# Antibody mutations at the surface of an Enterobacterales conserved domain protein

The antibody Fv covers a proline-rich loop and neighboring helices on its target, a conserved domain protein from Enterobacterales. This surface mixes lysine, arginine and glutamate side chains with exposed backbone and nonpolar patches.

Target sequence: MKLIYCKFFKKKMPQLESQPFPGKLGKRIFYEISKEAWNFWIVQQTILINEKNIDVSSKENREFLMKKMEDFFFLK

Starting design: VH: QVQLVQSGAEVKKPGASVKVSCKAFGYTFTDYDIHWVRQAPGQGLEWVGWIDPKRDDTRYAQKFQGRVTMTRDTSISTAYMELSRLRSDDTAVYYCARDEDDEYYTSLAYWGQGTMVTVSS VL: DIQMTQSPSSVSASVGDRVTIACQASQSTLSWLNWYQQRPGKAPQLLIYKDDELASGVPSRFSGSGSGTDFTLTINSLQPEDFATYYCQQDYNTGWTFGGGTKLEIK

Structure prediction before any mutation:
């Protein structure tokens, strides 16, 4: 179990086992966001998809979800 | 201008090791991951792994785990792939490619010219 | 791991023809699909990224479409330089996966 400083919960917590998706944001999340914070986002993403009836196959909606994820972890 | 220049062709016997180099030009070497992709004669592309030259962090395809080592020398902007315990089915062209990453996506926009590795008795 | 299935494995066509190439992922992800062109004896070149975006310098006769698990590369009005092998590729948290390739041959 590797610990990292989770920027969402602001304490040392277990790291994800691998980078969750490609790109700079996926790498940032791997090094800066704990496994628990990631799982919390997955729950929030599901709620958001259901509330807005989001078609996840749509390119525009995937970009929207990626922006919401970034804001969820780092904006607040 | 971004360019990746690879070392020359290699001929090896089964059981040996090979180390292929990939020298980067025209950008800050440590800012982008380097992928290694191979192609056996007449076959498709097969991802071998990648290295993050800034962190010296690597990831290998499961098929190659335990036989491949990816390293780099940041002082000369060069990435390396070493494949050990070679067998005849490792005969392939080995490419390096730069990961053209953005906040939300990646692609392989810049490729080396390829290095032919032939494994024969 | 994600498996990528391309069809057909080869197609024979004439200059001016319209060709479609299919790529199917074994599961849907939130990652992006890329297409690469490889001319004989050359390294692959990025053709399309993010499902349908043309890479720099790629002519508008190329287009990508699809979503989820089903993707298509379309080449309108084939030119002599388009005879090559085409690969789809998707990245996922377990690594990078290429399709088996589609060889486009001149008649």
């Amino acid at each position: 179990m590797k610990l990292i400083y989770c920027k969402f919960f602001k304490k040392k917590m277990p790291q994800l086992e691998s980078q969750p998706f490609p790109g700079k944001l996926g790498k940032r999340i791997f090094y800066e966001i704990s496994k628990e914070a990631w799982n919390f986002w997955i729950v929030q993403q599901t709620i958001l998809i259901n509330e807005k009836n989001i078609d996840v196959s749509s390119k525009e909606n995937r970009e929207f979800l990626m922006k919401k994820m970034e804001d969820f972890f780092f904006l607040k | 201008q971004v360019q990746l220049v690879q070392s020359g062709a290699e001929v090896k016997k089964p059981g040996a090791s090979v180390k292929v180099s990939c020298k980067a030009f025209g950008y800050t070497f440590t800012d982008y991951d380097i992928h290694w992709v191979r192609q056996a004669p007449g076959q498709g592309l097969e991802w071998v792994g990648w290295i993050d030259p800034k962190r010296d962090d690597t990831r290998y395809a499961q098929k190659f785990q335990g036989r491949v080592t990816m390293t780099r020398d940041t002082s000369i902007s060069t990435a390396y792939m070493e494949l050990s315990r070679l067998r005849s089915d490792d005969t392939a062209v080995y490419y390096c490619a730069r990961d053209e990453d953005d906040e939300y996506y990646t692609s392989l926009a810049y490729w080396g010219q390829g290095t032919m590795v032939t494994v024969s008795s | 791991d994600i498996q990528m299935t391309q069809s057909p494995s080869s197609v024979s066509a004439s200059v001016g023809d319209r060709v479609t190439i299919a790529c199917q992922a074994s599961q849907s992800t939130l990652s992006w699909l890329n297409w690469y062109q490889q001319r004989p004896g050359k390294a692959p070149q990025l053709l399309i990224y993010k499902d349908d975006e043309l890479a720099s310098g790629v002519p508008s006769r190329f287009s990508g479409s699809g979503s989820g698990t089903d993707f298509t590369l379309t080449i309108n009005s084939l030119q002599p330089e388009d005879f090559a092998t085409y690969y789809c590729q998707q990245d996922y948290n377990t690594g990078w996966t290429f399709g088996g390739g589609t060889k486009l041959e001149i008649k």

All structures and binding effects here are computed, and none has been measured. Antibody residues are labeled VH or VL, and all others belong to the target. Numbering runs sequentially along each chain, without an antibody numbering scheme.

## Variant 1

VH Asp52 to Trp in CDR-H2 is paired with VH Tyr104 to Ser in CDR-H3. The aspartate forms a salt bridge with Lys27, while the tyrosine lies against Leu25 and Met66 and hydrogen-bonds to Glu70.

Predicted affinity falls, and the starting sequence remains the working design. No reliable bound structure emerges, so the lost charge pair, added bulk and missing aromatic ring are only possible causes.

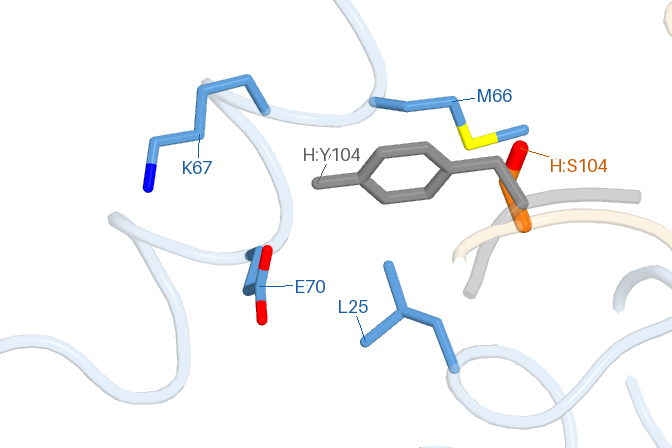
VH Tyr104 to Ser near Leu25, Met66 and Glu70, with the old side chain gray, the new one orange and target residues blue. Each close-up shows one of several predicted models, with close polar atoms joined by dashes; the text counts only contacts that most of the models share.

## Variant 2

VH Thr106 to Ser changes a CDR-H3 residue resting on Pro22, and VL Leu30 to Phe changes a CDR-L1 residue resting on Arg62.

The prediction holds level, and neither mutation is kept. The serine still meets Pro22, the phenylalanine shifts to Leu65 and Met66, and VH Arg55 gains contact with Lys27. Loss of the hydrogen bond between VH Tyr104 and Glu70 may offset the new packing.

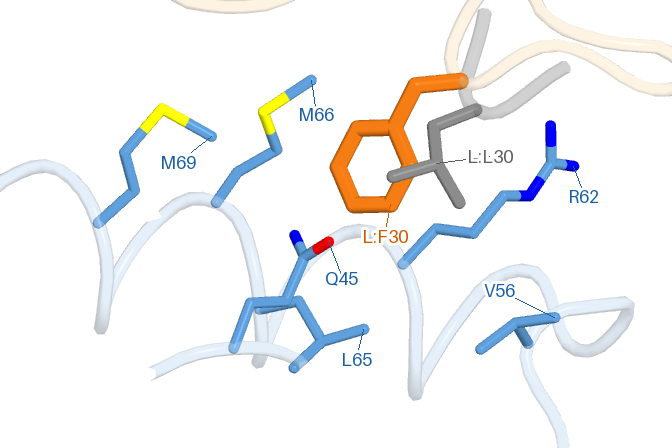
VL Leu30 to Phe beside Arg62, Leu65 and Met66.

## Variant 3

VH Thr106 to Ser returns, now with VL Asp91 to Asn in CDR-L3. Both original residues sit against Pro22.

The calculation favors the pair, which enters the working design. Both new side chains retain the Pro22 contact, so the contacts do not explain the gain. Removing a charge beside the nonpolar proline may help, but neither mutation is tested alone.

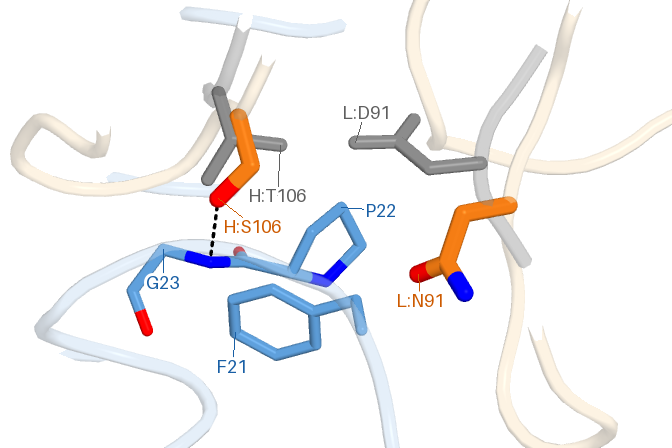
VH Thr106 to Ser and VL Asp91 to Asn around Phe21, Pro22 and Gly23.

## Variant 4

VH Arg55 to Glu accompanies VH Tyr104 to Phe. The CDR-H2 arginine leans on Tyr31, close to the likewise positive Lys27, and the tyrosine contacts Met66.

This combination is disfavored by the calculation and dropped. Although glutamate might be expected to complement Lys27, the complex cannot be modeled with confidence, leaving the cause unclear.

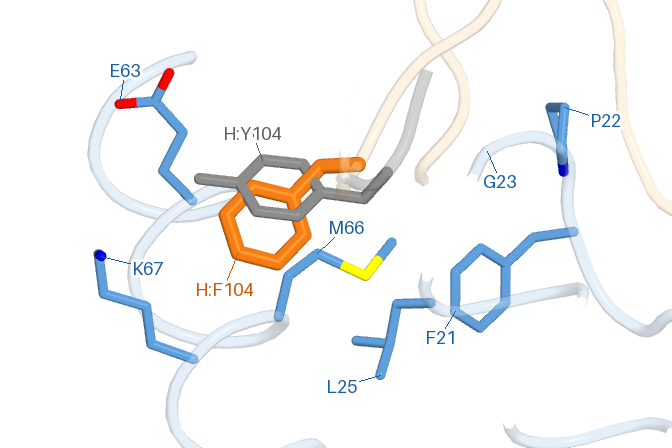
VH Tyr104 to Phe among Pro22, Leu25, Glu63 and Met66.

## Variant 5

The mutations are VH Asp57 to Val in CDR-H2 and VL Asp51 to Gln in CDR-L2. The first aspartate hydrogen-bonds to Tyr31, and the second forms a salt bridge with Arg62.

Predicted affinity falls, so both aspartates stay. Valine only grazes Tyr31, while glutamine holds Arg62 through a hydrogen bond without the charge pairing. Either weakened polar contact could account for the loss.

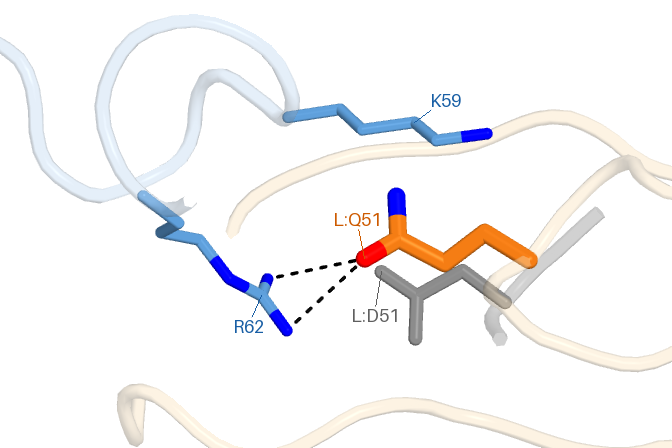
VL Asp51 to Gln next to Lys59 and Arg62.

## Variant 6

VL Thr94 to Asp alters a CDR-L3 position that has no consistent contact with the target.

The calculation shows no clear preference, and the threonine remains. The aspartate settles against Ser18 and Gln19 and hydrogen-bonds to the Gln19 backbone, including through its own main chain. These added contacts bring no evident benefit in this background.

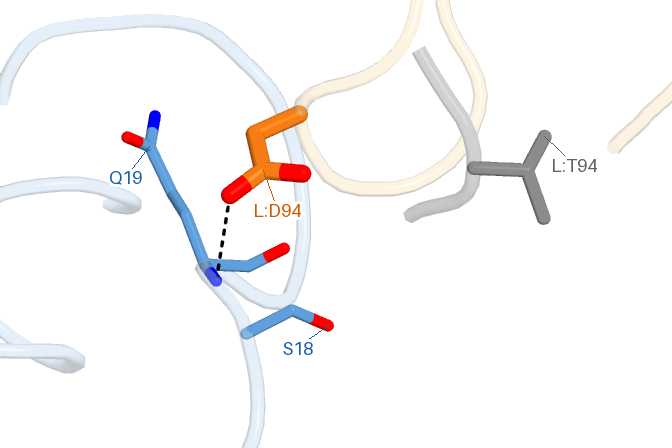
VL Thr94 to Asp by Ser18 and Gln19, with the old binder overlaid on the new pose.

## Variant 7

VH Arg55 to His replaces the arginine touching Tyr31 near Lys27. With it, VL Trp32 to Tyr replaces a CDR-L1 ring lying across Lys59, Arg62 and Glu63.

Predicted affinity is essentially unchanged, and the working design stands. Histidine keeps the Tyr31 contact without the close pairing of positive charges. Tyrosine touches Lys59 and hydrogen-bonds to Glu63, perhaps trading packing for a polar interaction.

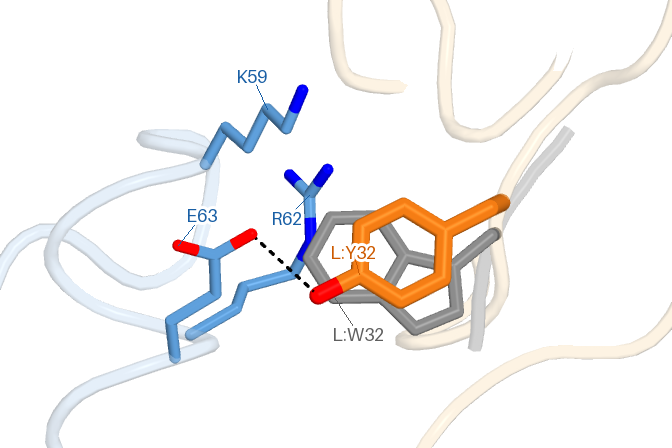
VL Trp32 to Tyr alongside Lys59, Arg62 and Glu63.

## Variant 8

VH Tyr104 to Phe is tested alone, removing the hydroxyl from the ring that contacts Met66.

The mutation is neutral in the calculation and is not retained. Phenylalanine nestles against Leu25 and Met66, suggesting that the hydroxyl is dispensable. This points to VH Arg55 to Glu, alone or in combination, as the likelier problem in variant 4.

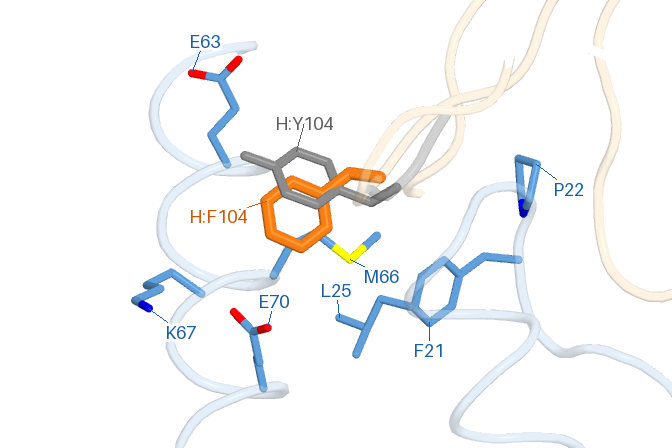
VH Tyr104 to Phe near Leu25, Met66 and Glu70.

## Variant 9

VH Tyr105 to Ala trims a CDR-H3 residue that only brushes Pro22 and Gly23. VL Leu30 to Gln puts a polar group where leucine meets Arg62 and Met66.

Computed binding hardly moves, and neither is adopted. Alanine makes the same faint contacts, implying that this tyrosine ring contributes little. Glutamine finds a hydrogen bond to Gln45, which may compensate for the lost packing.

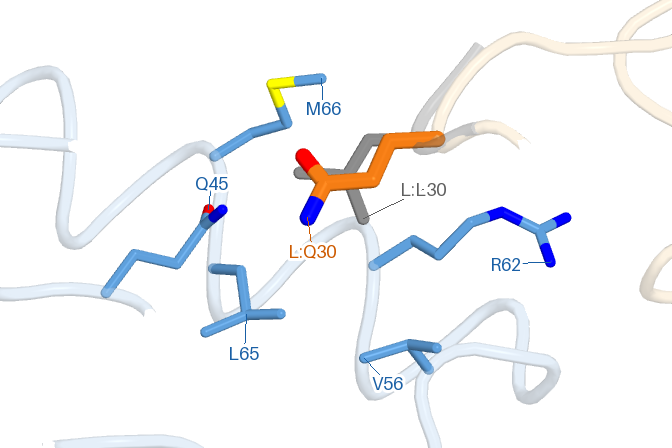
VL Leu30 to Gln among Gln45, Arg62 and Met66.

## Variant 10

VH Asp33 to Asn in CDR-H1 is combined with VH Asp99 to Glu in CDR-H3. The former aspartate makes a salt bridge with Lys27, while the latter has no stable target contact.

Predicted affinity rises, and both mutations join the working design. Lys27 now pairs with VH Glu99 and VH Asp101, leaving VH Asp52 and scarcely touching VH Asn33. It also no longer lies close to VH Arg55. Elsewhere, VH Asp101 gives up its Lys24 contact, and VH Arg59 hydrogen-bonds to the Glu17 backbone. The longer glutamate plausibly helps draw the lysine into a better acidic site.

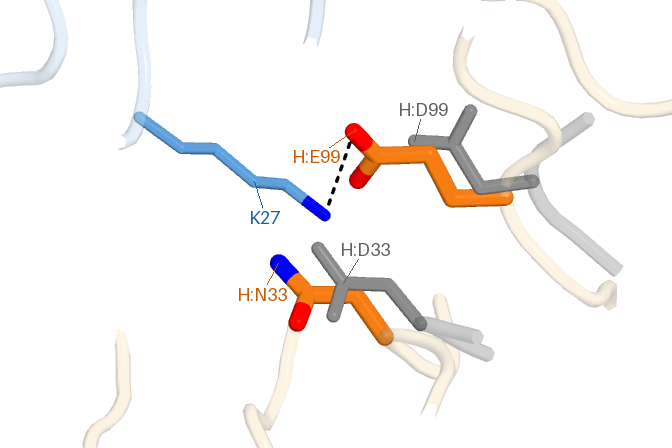
VH Asp33 to Asn and VH Asp99 to Glu around Lys27.

## Variant 11

VH Asn33 to Asp restores the original charge where asparagine lightly touches Lys27, with VH Glu99 still present.

The calculation disfavors the reversal, so asparagine stays. Lys27 returns to VH Asp33 and VH Asp52, close to positive VH Arg55, and loses both CDR-H3 salt bridges. A neutral residue here therefore seems useful because it does not compete for the lysine.

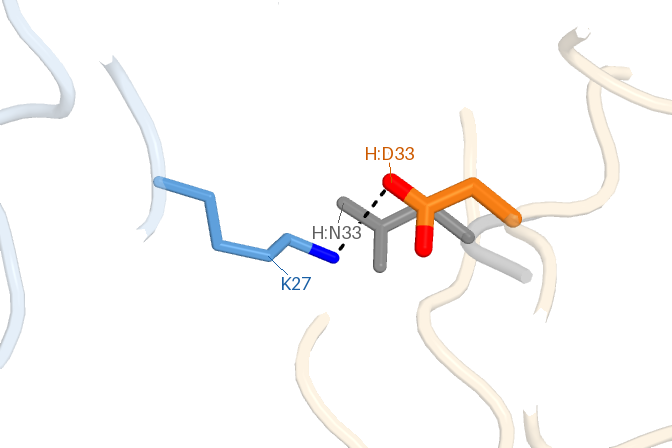
VH Asn33 to Asp beside Lys27.

## Variant 12

VH Arg55 to Gln comes with VH Tyr104 to His. The arginine rests on Tyr31, while the tyrosine covers Leu25 and Met66 and hydrogen-bonds to Glu70.

Predicted affinity falls sharply, and the pair is discarded. Glutamine still meets Tyr31. Histidine keeps Met66 but exchanges Leu25 and Glu70 for packing and a hydrogen bond with Glu63. Lys27 leaves the CDR-H3 acids for VH Asn33 and VH Asp52, and the backbone hydrogen bond between VL Ser31 and Arg62 disappears. This wider rearrangement probably contributes, though it cannot be assigned to either mutation.

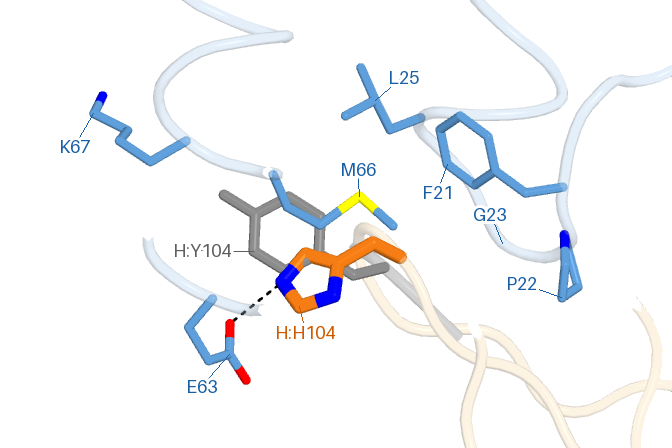
VH Tyr104 to His near Leu25, Glu63 and Met66.

## Variant 13

VL Tyr92 to Trp and VL Thr94 to Glu enlarge CDR-L3 residues that skim Pro20 and Ser18, respectively.

The calculation rates this variant about level with the working design, which is retained. Tryptophan reaches Phe21 and Met66, and glutamate lies along Ser18 and Gln19. The contacts do not reveal why the extra packing brings no gain.

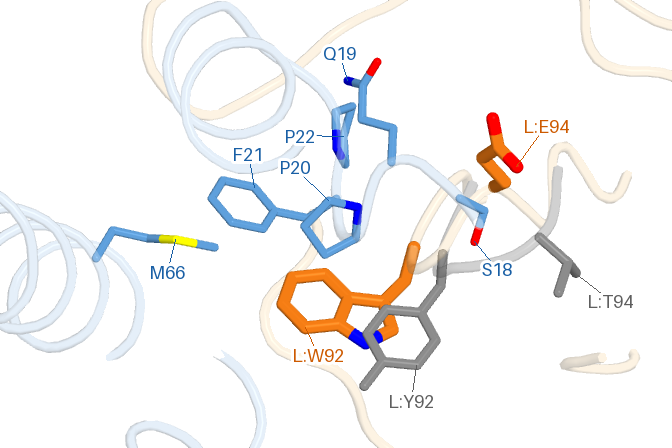
VL Tyr92 to Trp and VL Thr94 to Glu with Ser18, Gln19, Phe21 and Met66.

## Variant 14

VL Thr94 to Asp is tried again, now in a working design where the threonine just reaches Ser18.

This time predicted affinity rises, and the mutation is carried forward. The aspartate packs against Gln19, and their backbones share a hydrogen bond. Similar contacts appear in variant 6, so the benefit may depend on the intervening VH mutations, by a route the contacts leave unexplained.

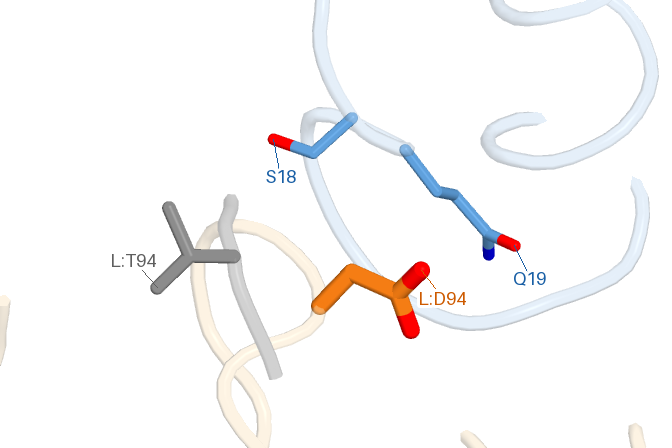
VL Thr94 to Asp near Ser18 and Gln19, with the old binder superimposed on the new pose.

## Variant 15

VL Leu33 to Val, at a CDR-L1 position without lasting target contact, is paired with VL Tyr92 to Trp at the fringe of Pro20.

Predicted affinity stays about the same, and neither is kept. Valine makes no regular contact, tryptophan again meets Phe21 and Met66, and VH Tyr104 gains a hydrogen bond to Glu70. Framework residue VL Ser67 loses contact with Ser57, possibly offsetting these additions.

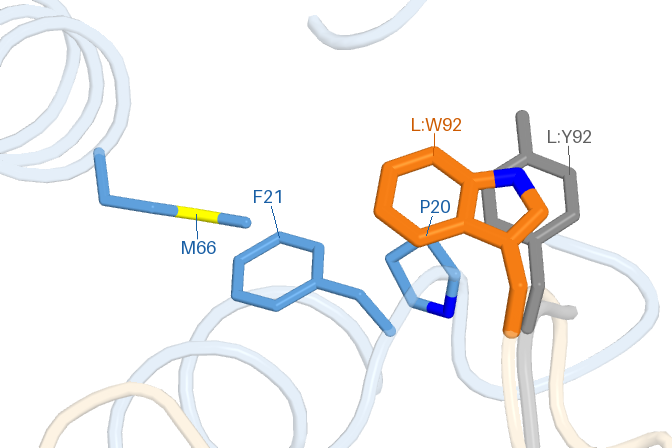
VL Tyr92 to Trp beside Pro20, Phe21 and Met66.

## The final design and what the target wants

Variant 14 is the best design overall: VH: QVQLVQSGAEVKKPGASVKVSCKAFGYTFTDYNIHWVRQAPGQGLEWVGWIDPKRDDTRYAQKFQGRVTMTRDTSISTAYMELSRLRSDDTAVYYCAREEDDEYYSSLAYWGQGTMVTVSS VL: DIQMTQSPSSVSASVGDRVTIACQASQSTLSWLNWYQQRPGKAPQLLIYKDDELASGVPSRFSGSGSGTDFTLTINSLQPEDFATYYCQQNYNDGWTFGGGTKLEIK

It carries VH Asp33 to Asn, VH Asp99 to Glu, VH Thr106 to Ser, VL Asp91 to Asn and VL Thr94 to Asp. The calculation strongly favors it over the start, with moderate confidence in the modeled interface.

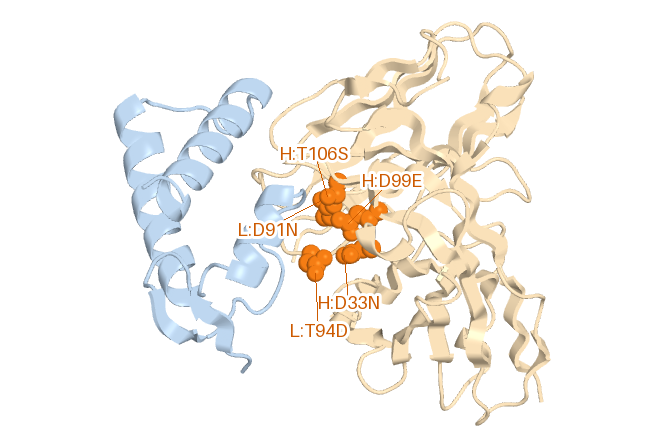
The final complex, with the target pale blue, the binder pale orange and side chains that differ from the start as orange spheres.

The predictions favor carefully placed acids. Lys27 is best served by VH Glu99 and VH Asp101 with a neutral VH Asn33. VL Asp51 pairs with Arg62, VL Asp52 and VL Glu53 with Lys59, and VH Asp57 with Tyr31, while positive VL Lys50 complements Glu63.

Along the target loop, the favored design places neutral VH Ser106 and VL Asn91 by Gly23 and Pro22. Backbone hydrogen bonds link VL Asp94 and VL Asn93 to Gln19 and Pro20, and CDR-H3 to Lys24 and Leu25. On the helices, the predictions support Tyr or Phe at VH 104 against Leu25 and Met66, and Trp or Tyr at VL 32.

Extra aromatic bulk at VL 30 or VL 92 shows no predicted benefit in the combinations tried. The calculations argue against a competing acid at VH 33 alongside VH Glu99. On the weaker evidence of paired mutations, they also discourage Ser or His at VH 104, Glu or Gln at VH 55, and removing the acids at VH 57 and VL 51 together.